Substitutions in a nanobody against a PqqD family protein

The target is a PqqD family protein from Bacillota: MRLKDNLVLRKVAGQFVIVPVGKRVQEIPNTVYISSSAAFLWDYMKENEFTEEILTDKIMEHYTGVTRETVQEDIRQFLDVLRKNRILEKEPGESEPEGGTVRVVIRK

The starting nanobody, numbered sequentially along its chain: QVQLVESGGGLVRTGGSLRLSCAASGSDLGILNAKWYRQAPGLQREWIATISFDGQADYASSVEGRFTGSRENEETVYLYLNNLEPEDTAVYYCEVRLFFRGKSYWGQGTQVTVSS

A model of the two together, with the target as the first chain:
Amino acid sequence: MRLKDNLVLRKVAGQFVIVPVGKRVQEIPNTVYISSSAAFLWDYMKENEFTEEILTDKIMEHYTGVTRETVQEDIRQFLDVLRKNRILEKEPGESEPEGGTVRVVIRK
Amino acid sequence: QVQLVESGGGLVRTGGSLRLSCAASGSDLGILNAKWYRQAPGLQREWIATISFDGQADYASSVEGRFTGSRENEETVYLYLNNLEPEDTAVYYCEVRLFFRGKSYWGQGTQVTVSS
């Protein structure tokens, strides 16, 4: 997995926000807020290909009092939100999500 | 030592509005999701809304269109209660789940009373 280009992370009014720039402005319709722990992962994800396992390892190394099972589940949910909001590059054979909801739709 | 505090309840007339607040403190991790529940006297606790870390909210059919959930920041969520009816009288609870922690945190509830 990898992030799409032309995305910047900003802190606005005490919240971390993924901000589309350039060609992404027309493509990404929703504002996406993330936690400070997800912002920690962003520093790695913006420069590297990654997997759930790689991101899970990063969290397990950085935080105490967490279990691998819970971290993996929460990473999946985080990545699903990024995918739903068109933040991730498509995998081969994948389609872009429609209207922030994954379903079969015919759009022009 | 995560502390969870609900607030914003009170007495309001039918048709009135309130804003409930749910704030988590004492953690270095943000809210993954917050769920709002209510419990009327003599009834079972009822799920009414879920607010996710990305600002998405889902609602029970009983409150959809009248209640609006929102996220203020990674530690605080709101529930706006509009067009209140006597049937909305209940203690309102917030359950939060923090990123990467394996347990939920509950507040003690905030009373909402709607008079005719």

Every structure and outcome here is computed rather than measured, with each effect judged by comparing predicted interfaces.

1. Problem: The binder's Gly30, in CDR1, grazes target Ser35, and its Asp54, in CDR2, rests on target Val81. Does Gly30→Asp/Asp54→Ala damage the interface? Solution: No, predicted binding improves, and this variant becomes the parent sequence. Asp30 hydrogen-bonds to the target's Ser35–Ser37 loop, while Ala54 makes only glancing contacts. The pose shifts: binder Asn33 gains a hydrogen bond to target Gln77 and binder Ser52 meets target Val81, but binder Leu29 leaves target Tyr63. A carboxylate plausibly suits serines better than it suits valine, though neither substitution can be credited alone.

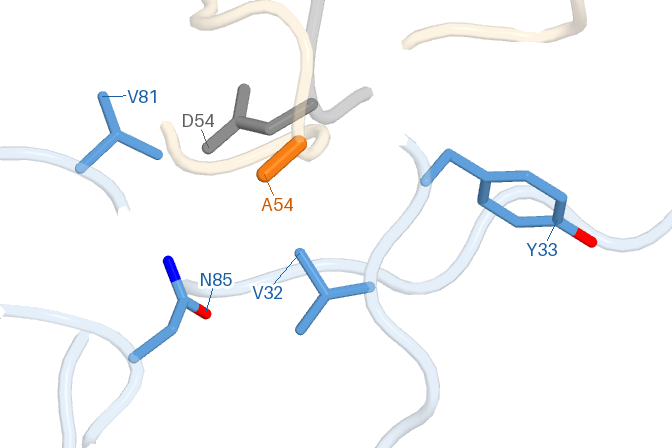
Asp54→Ala, with the old side chain gray, the new one orange, and target Val32, Tyr33, Val81 and Asn85 blue. The close-ups each come from a single predicted structure, whose polar contacts are dashed; some don't hold up in repeat predictions, and the text doesn't count them.

2. Problem: Binder Asp30 bonds to both side chains and backbone in the target's serine loop. Would Asp30→Phe outcompete the parent sequence? Solution: No, it is predicted to lose by a wide margin. No reliable pose emerges, probably because a bulky ring cannot replace those hydrogen bonds.

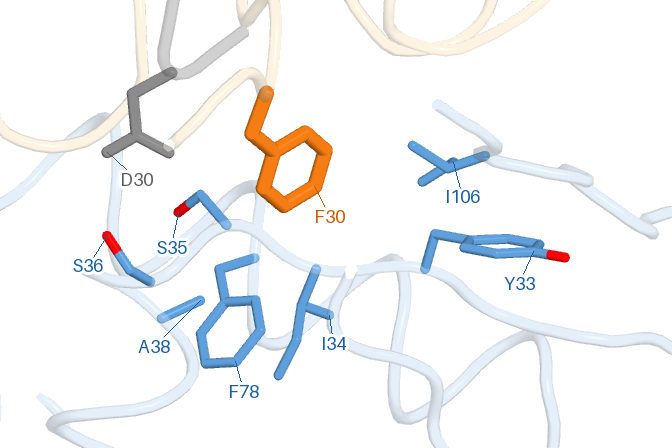
Asp30→Phe near target Tyr33, Ile34, Ser35, Ser36, Ala38 and Phe78.

3. Problem: Binder Leu29, in CDR1, now lacks a steady partner. Does Leu29→Phe help, hurt or make no difference? Solution: It helps predicted binding and joins the parent sequence. Phe29 lies against target Tyr63, suggesting that the larger aromatic side chain spans a gap leucine leaves open. Among other adjustments, binder Ala54 gains a backbone hydrogen bond with target Tyr33, and binder Phe100 loses touch with target Ile75.

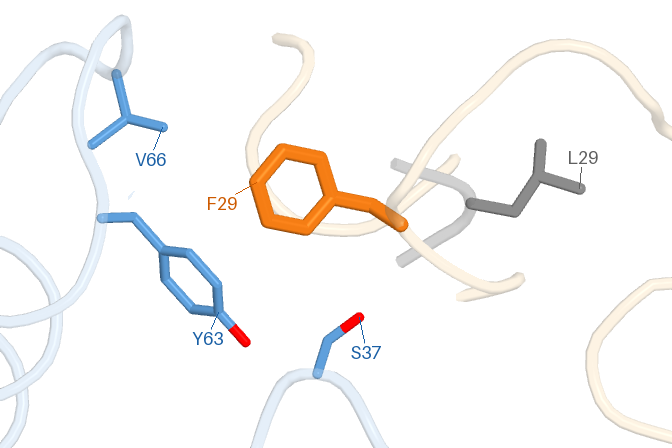
Leu29→Phe near target Ser37, Tyr63 and Val66, with the earlier binder laid onto the variant's pose.

4. Problem: In the binder's CDR3, Arg97 forms a salt bridge with target Asp74, and Phe99 sits against target Ser35, Ser37 and Phe78. Should Arg97→Met/Phe99→Ile keep, gain or lose binding? Solution: A large loss is expected. The binder cannot be placed with confidence. Losing the charge, the ring or both could be responsible.

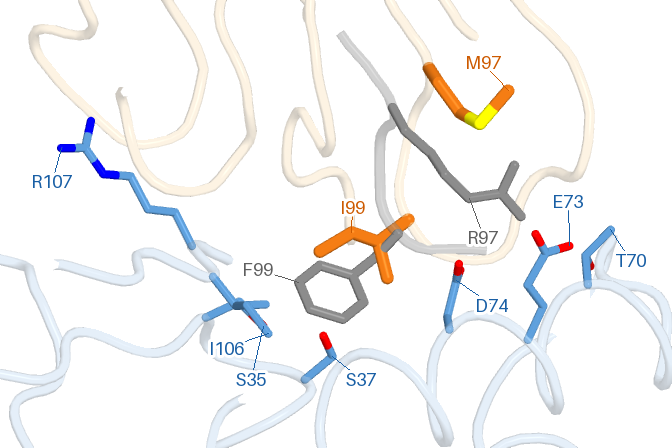
Arg97→Met/Phe99→Ile near target Ser35, Ser37, Thr70, Glu73 and Asp74.

5. Problem: True or false: Arg97→Tyr, replacing the binder's salt-bridge partner for target Asp74, boosts affinity. Solution: False; predicted affinity falls sharply. The pose is uncertain, presumably because neutral tyrosine cannot supply the charge pairing.

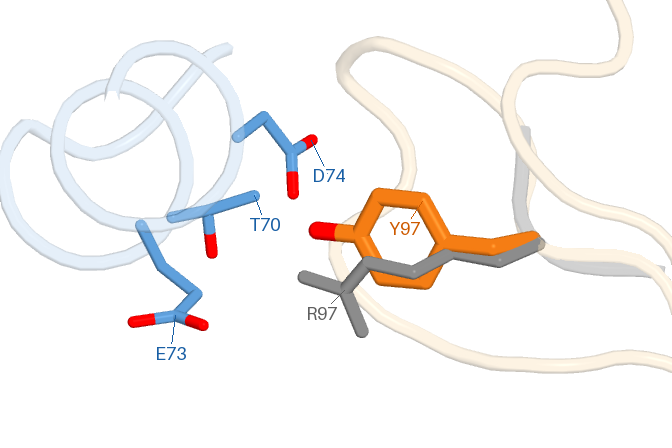
Arg97→Tyr laid onto the parent's pose, near target Thr70, Glu73 and Asp74.

6. Problem: Binder Leu32, in CDR1, leans on Asp74 and Gln77 of a target helix. Does Leu32→Pro harm the interface? Solution: Yes, modelled binding suffers badly. No convincing complex forms. Proline may both shorten the side chain's reach and distort the loop.

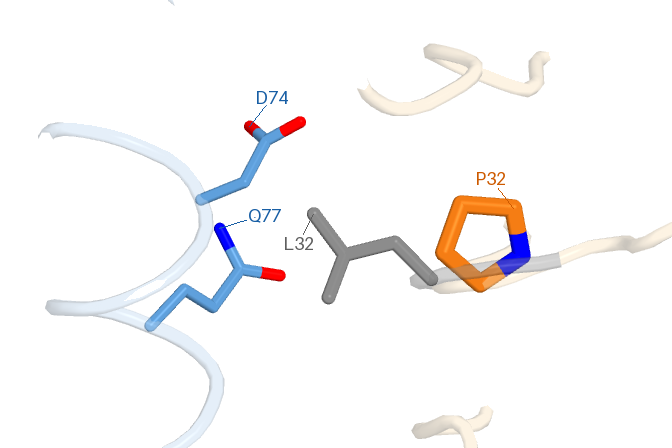
Leu32→Pro laid onto the parent's pose, near target Asp74 and Gln77.

7. Problem: Binder Leu32 and Arg97 both contact target Asp74. Would Leu32→Ile/Arg97→Glu beat the parent sequence to the target? Solution: No, it is expected to trail far behind. Its placement is unresolved. Glutamate could repel the target's aspartate, but the effect of isoleucine cannot be separated out.

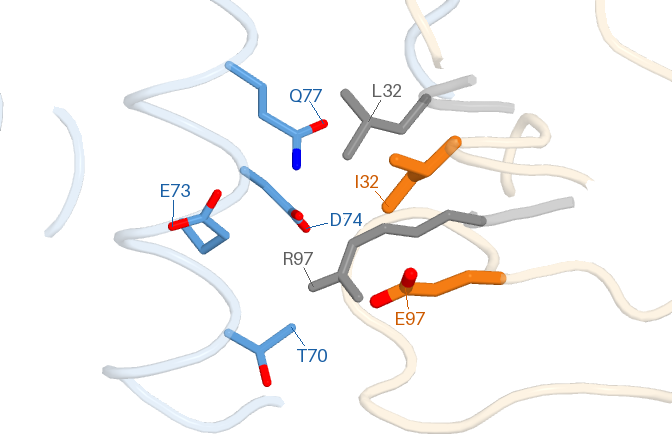
Leu32→Ile/Arg97→Glu near target Thr70, Glu73, Asp74 and Gln77.

8. Problem: Binder Asp30 touches target Ser35 and hydrogen-bonds to target Ser36 and Ser37. Is Asp30→Gln helpful, harmful or neutral? Solution: Very harmful to predicted binding. The modelling yields no dependable arrangement. Glutamine can form hydrogen bonds too, so its extra length or missing charge is the likely difficulty.

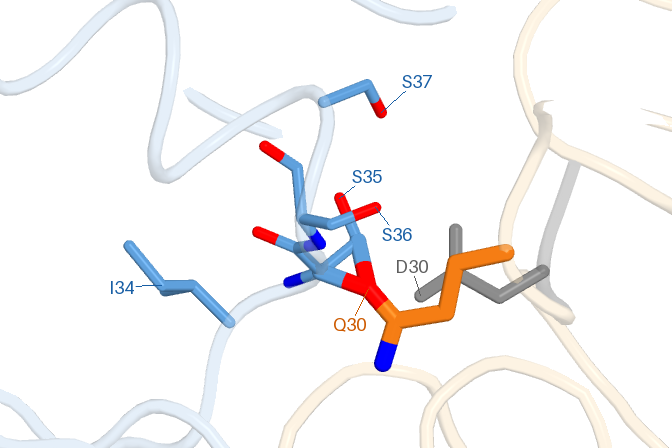
Asp30→Gln near target Ile34, Ser35, Ser36 and Ser37.

9. Problem: Binder Leu32 meets target Asp74 and Gln77, while binder Phe99 meets the target's serine loop and Phe78. Is binding kept, gained or lost with Leu32→Glu/Phe99→Tyr? Solution: Much is predicted to be lost. The new contacts cannot be assigned. An acid beside target Asp74 may be repelled, or the added hydroxyl may lack room.

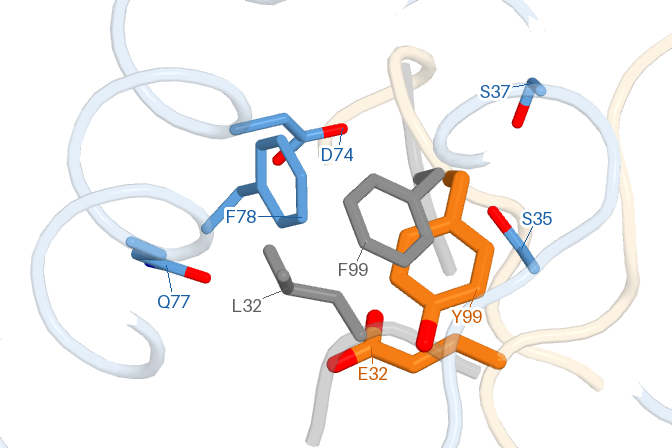
Leu32→Glu/Phe99→Tyr near target Ser35, Ser37, Asp74, Gln77 and Phe78.

10. Problem: True or false: Leu32→Tyr, at the binder's contact with target Asp74 and Gln77, raises affinity. Solution: False; computed affinity drops steeply. The binder finds no clear seat, perhaps because tyrosine is too large for the space against the helix.

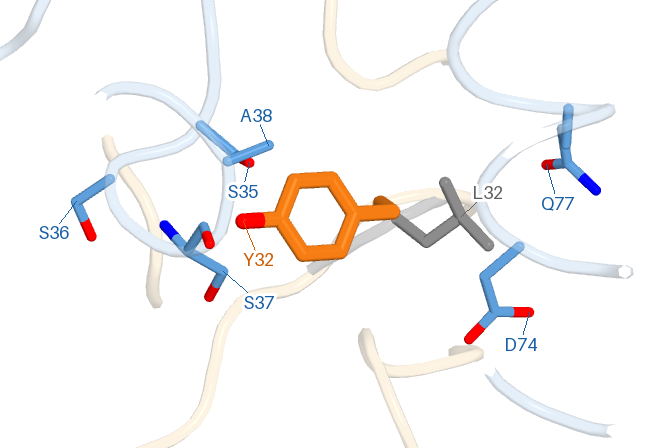
Leu32→Tyr laid onto the parent's pose, near target Ser35–Ala38, Asp74 and Gln77.

11. Problem: Binder Phe53, in CDR2, nestles among target Ile34, Phe78 and Val81. Does Phe53→Trp weaken the interface? Solution: Yes, predicted binding is far weaker. There is no trustworthy pose to inspect, but this hydrophobic patch may fit a single ring more readily than a fused pair.

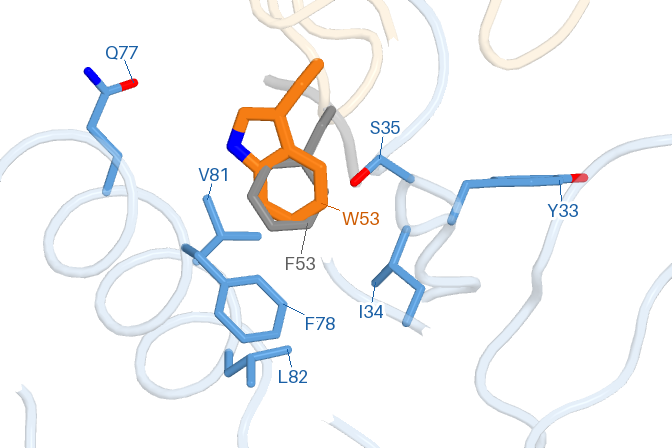
Phe53→Trp near target Tyr33, Ile34, Phe78, Val81 and Leu82.

12. Problem: Binder Arg97 pairs with target Asp74. Would Arg97→Lys outcompete the parent sequence? Solution: No, it is predicted to lose heavily. Lys97 only brushes target Glu73, and the salt bridge is gone. Positive charge alone seems insufficient; arginine's reach and forked hydrogen-bonding tip probably matter.

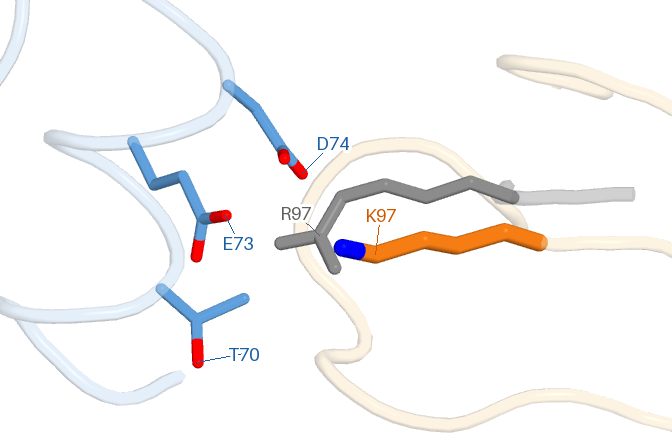
Arg97→Lys near target Thr70, Glu73 and Asp74.

13. Problem: Binder Phe99 contacts target Ser35, Ser37 and Phe78. Does Phe99→Val help, hurt or change nothing? Solution: It hurts modelled binding greatly. The complex is poorly defined, and valine is probably too short to fill the space between the target's loop and helix.

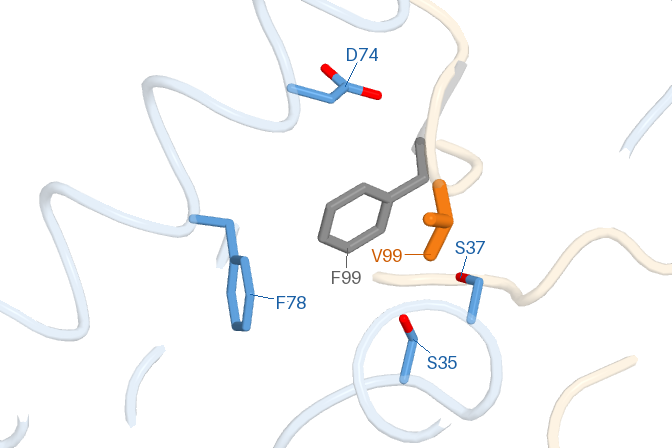
Phe99→Val near target Ser35, Ser37, Asp74 and Phe78.

14. Problem: Binder Gly102, in CDR3, scarcely reaches target Thr70. Should Gly102→Pro keep, gain or lose binding? Solution: A severe loss is expected, with no settled pose. So slight a contact does not explain this; the loop may need a backbone shape that proline forbids.

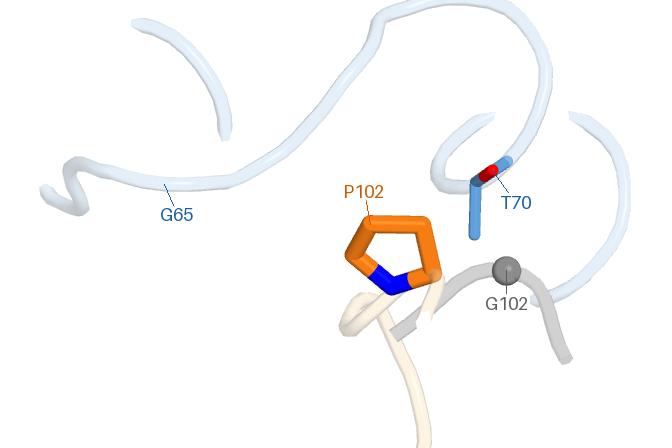
Gly102→Pro near target Gly65 and Thr70.

15. Problem: True or false: Asp30→Glu, lengthening the binder's acid at target Ser35–Ser37, increases affinity. Solution: False; predicted affinity is far lower. Glu30 still hydrogen-bonds to the loop, but the pose moves. Binder Ser52, Glu74 and Phe99 lose their packing against target Val81, Ser36 and Ser37, respectively. The extra methylene seems to preserve local bonds at the expense of the surrounding fit.

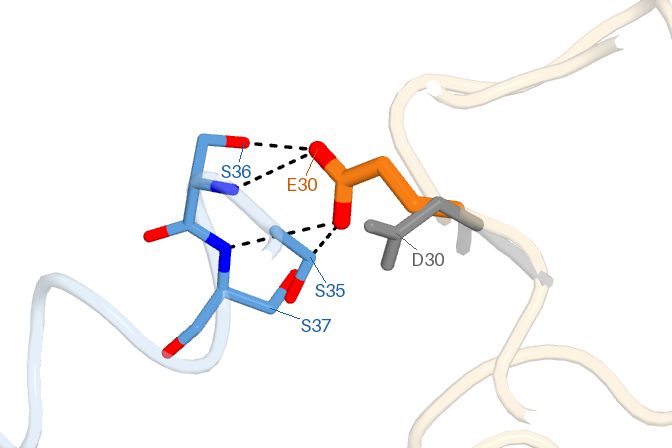
Asp30→Glu near target Ser35, Ser36 and Ser37.

16. Problem: Binder Phe100, in CDR3, lies among target Ser37, Ile59, Tyr63, Val71 and Asp74, its backbone hydrogen-bonded to that aspartate. Does Phe100→Trp damage the interface? Solution: No, predicted binding benefits, and the substitution enters the parent sequence. Trp100 keeps those contacts, reaches target Ile75 and hydrogen-bonds to the backbone of target Ser37. Binder Asp30 also gains a bond to the side chain of target Ser36. The indole likely fills this largely hydrophobic pocket better while offering an NH that phenylalanine lacks.

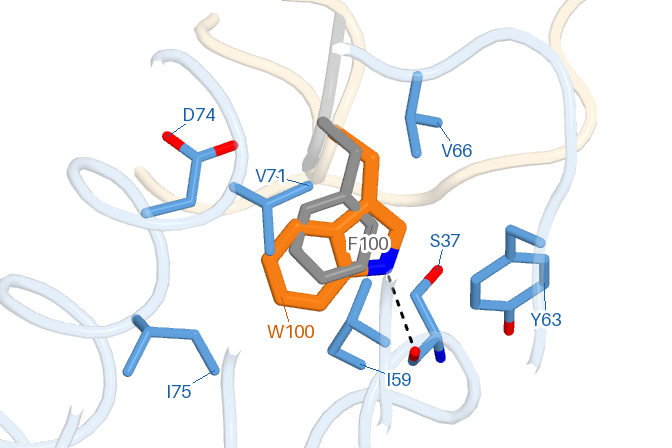
Phe100→Trp near target Ser37, Ile59, Tyr63, Val66, Val71, Asp74 and Ile75.

17. Problem: Binder Phe99 still rests on target Ser35, Ser37 and Phe78. Would Phe99→Leu outcompete the parent sequence? Solution: No, it is expected to fall far short. Its position on the target is unclear. As with valine, hydrophobicity apparently cannot stand in for a broad, flat ring.

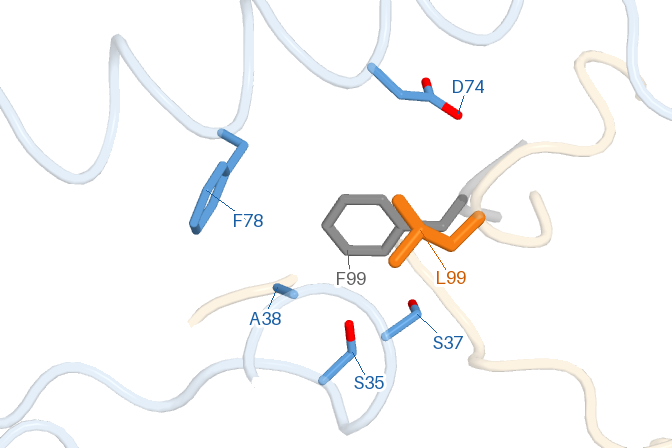
Phe99→Leu near target Ser35, Ser37, Ala38, Asp74 and Phe78.

The best design overall carries Leu29→Phe/Gly30→Asp/Asp54→Ala/Phe100→Trp. Its interface is modelled with confidence, and its predicted binding is far better than that of the starting nanobody.

Its sequence: QVQLVESGGGLVRTGGSLRLSCAASGSDFDILNAKWYRQAPGLQREWIATISFAGQADYASSVEGRFTGSRENEETVYLYLNNLEPEDTAVYYCEVRLFWRGKSYWGQGTQVTVSS

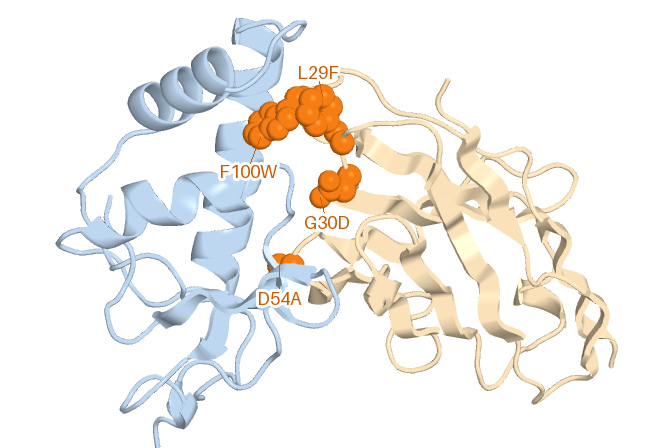
The whole final complex, with the target pale blue, the binder pale orange and the side chains that differ from the start as orange spheres.

Against this target, the predictions favor a short acid at binder position 30, bonded to the target's Ser35–Ser37 loop, and arginine at 97, paired with target Asp74. Around these they favor aromatic side chains sized to each site: binder Phe29 on target Tyr63, Phe53 on the target's Ile34, Phe78 and Val81 patch, Phe99 between the target's serine loop and Phe78, and Trp100 in the pocket lined by target Ile59, Tyr63, Val71 and Ile75. Leucine is preferred at binder position 32, against the target helix. Alanine at 54 is compatible with this interface, although its own contribution is untested.

The predictions disfavor a longer or neutral replacement for binder Asp30, proline at 32 or 102, tyrosine at 32, tryptophan at 53, and lysine or tyrosine at 97. They also disfavor valine or leucine at 99. Keeping a residue's charge or hydrophobicity appears insufficient here unless its length and shape also fit.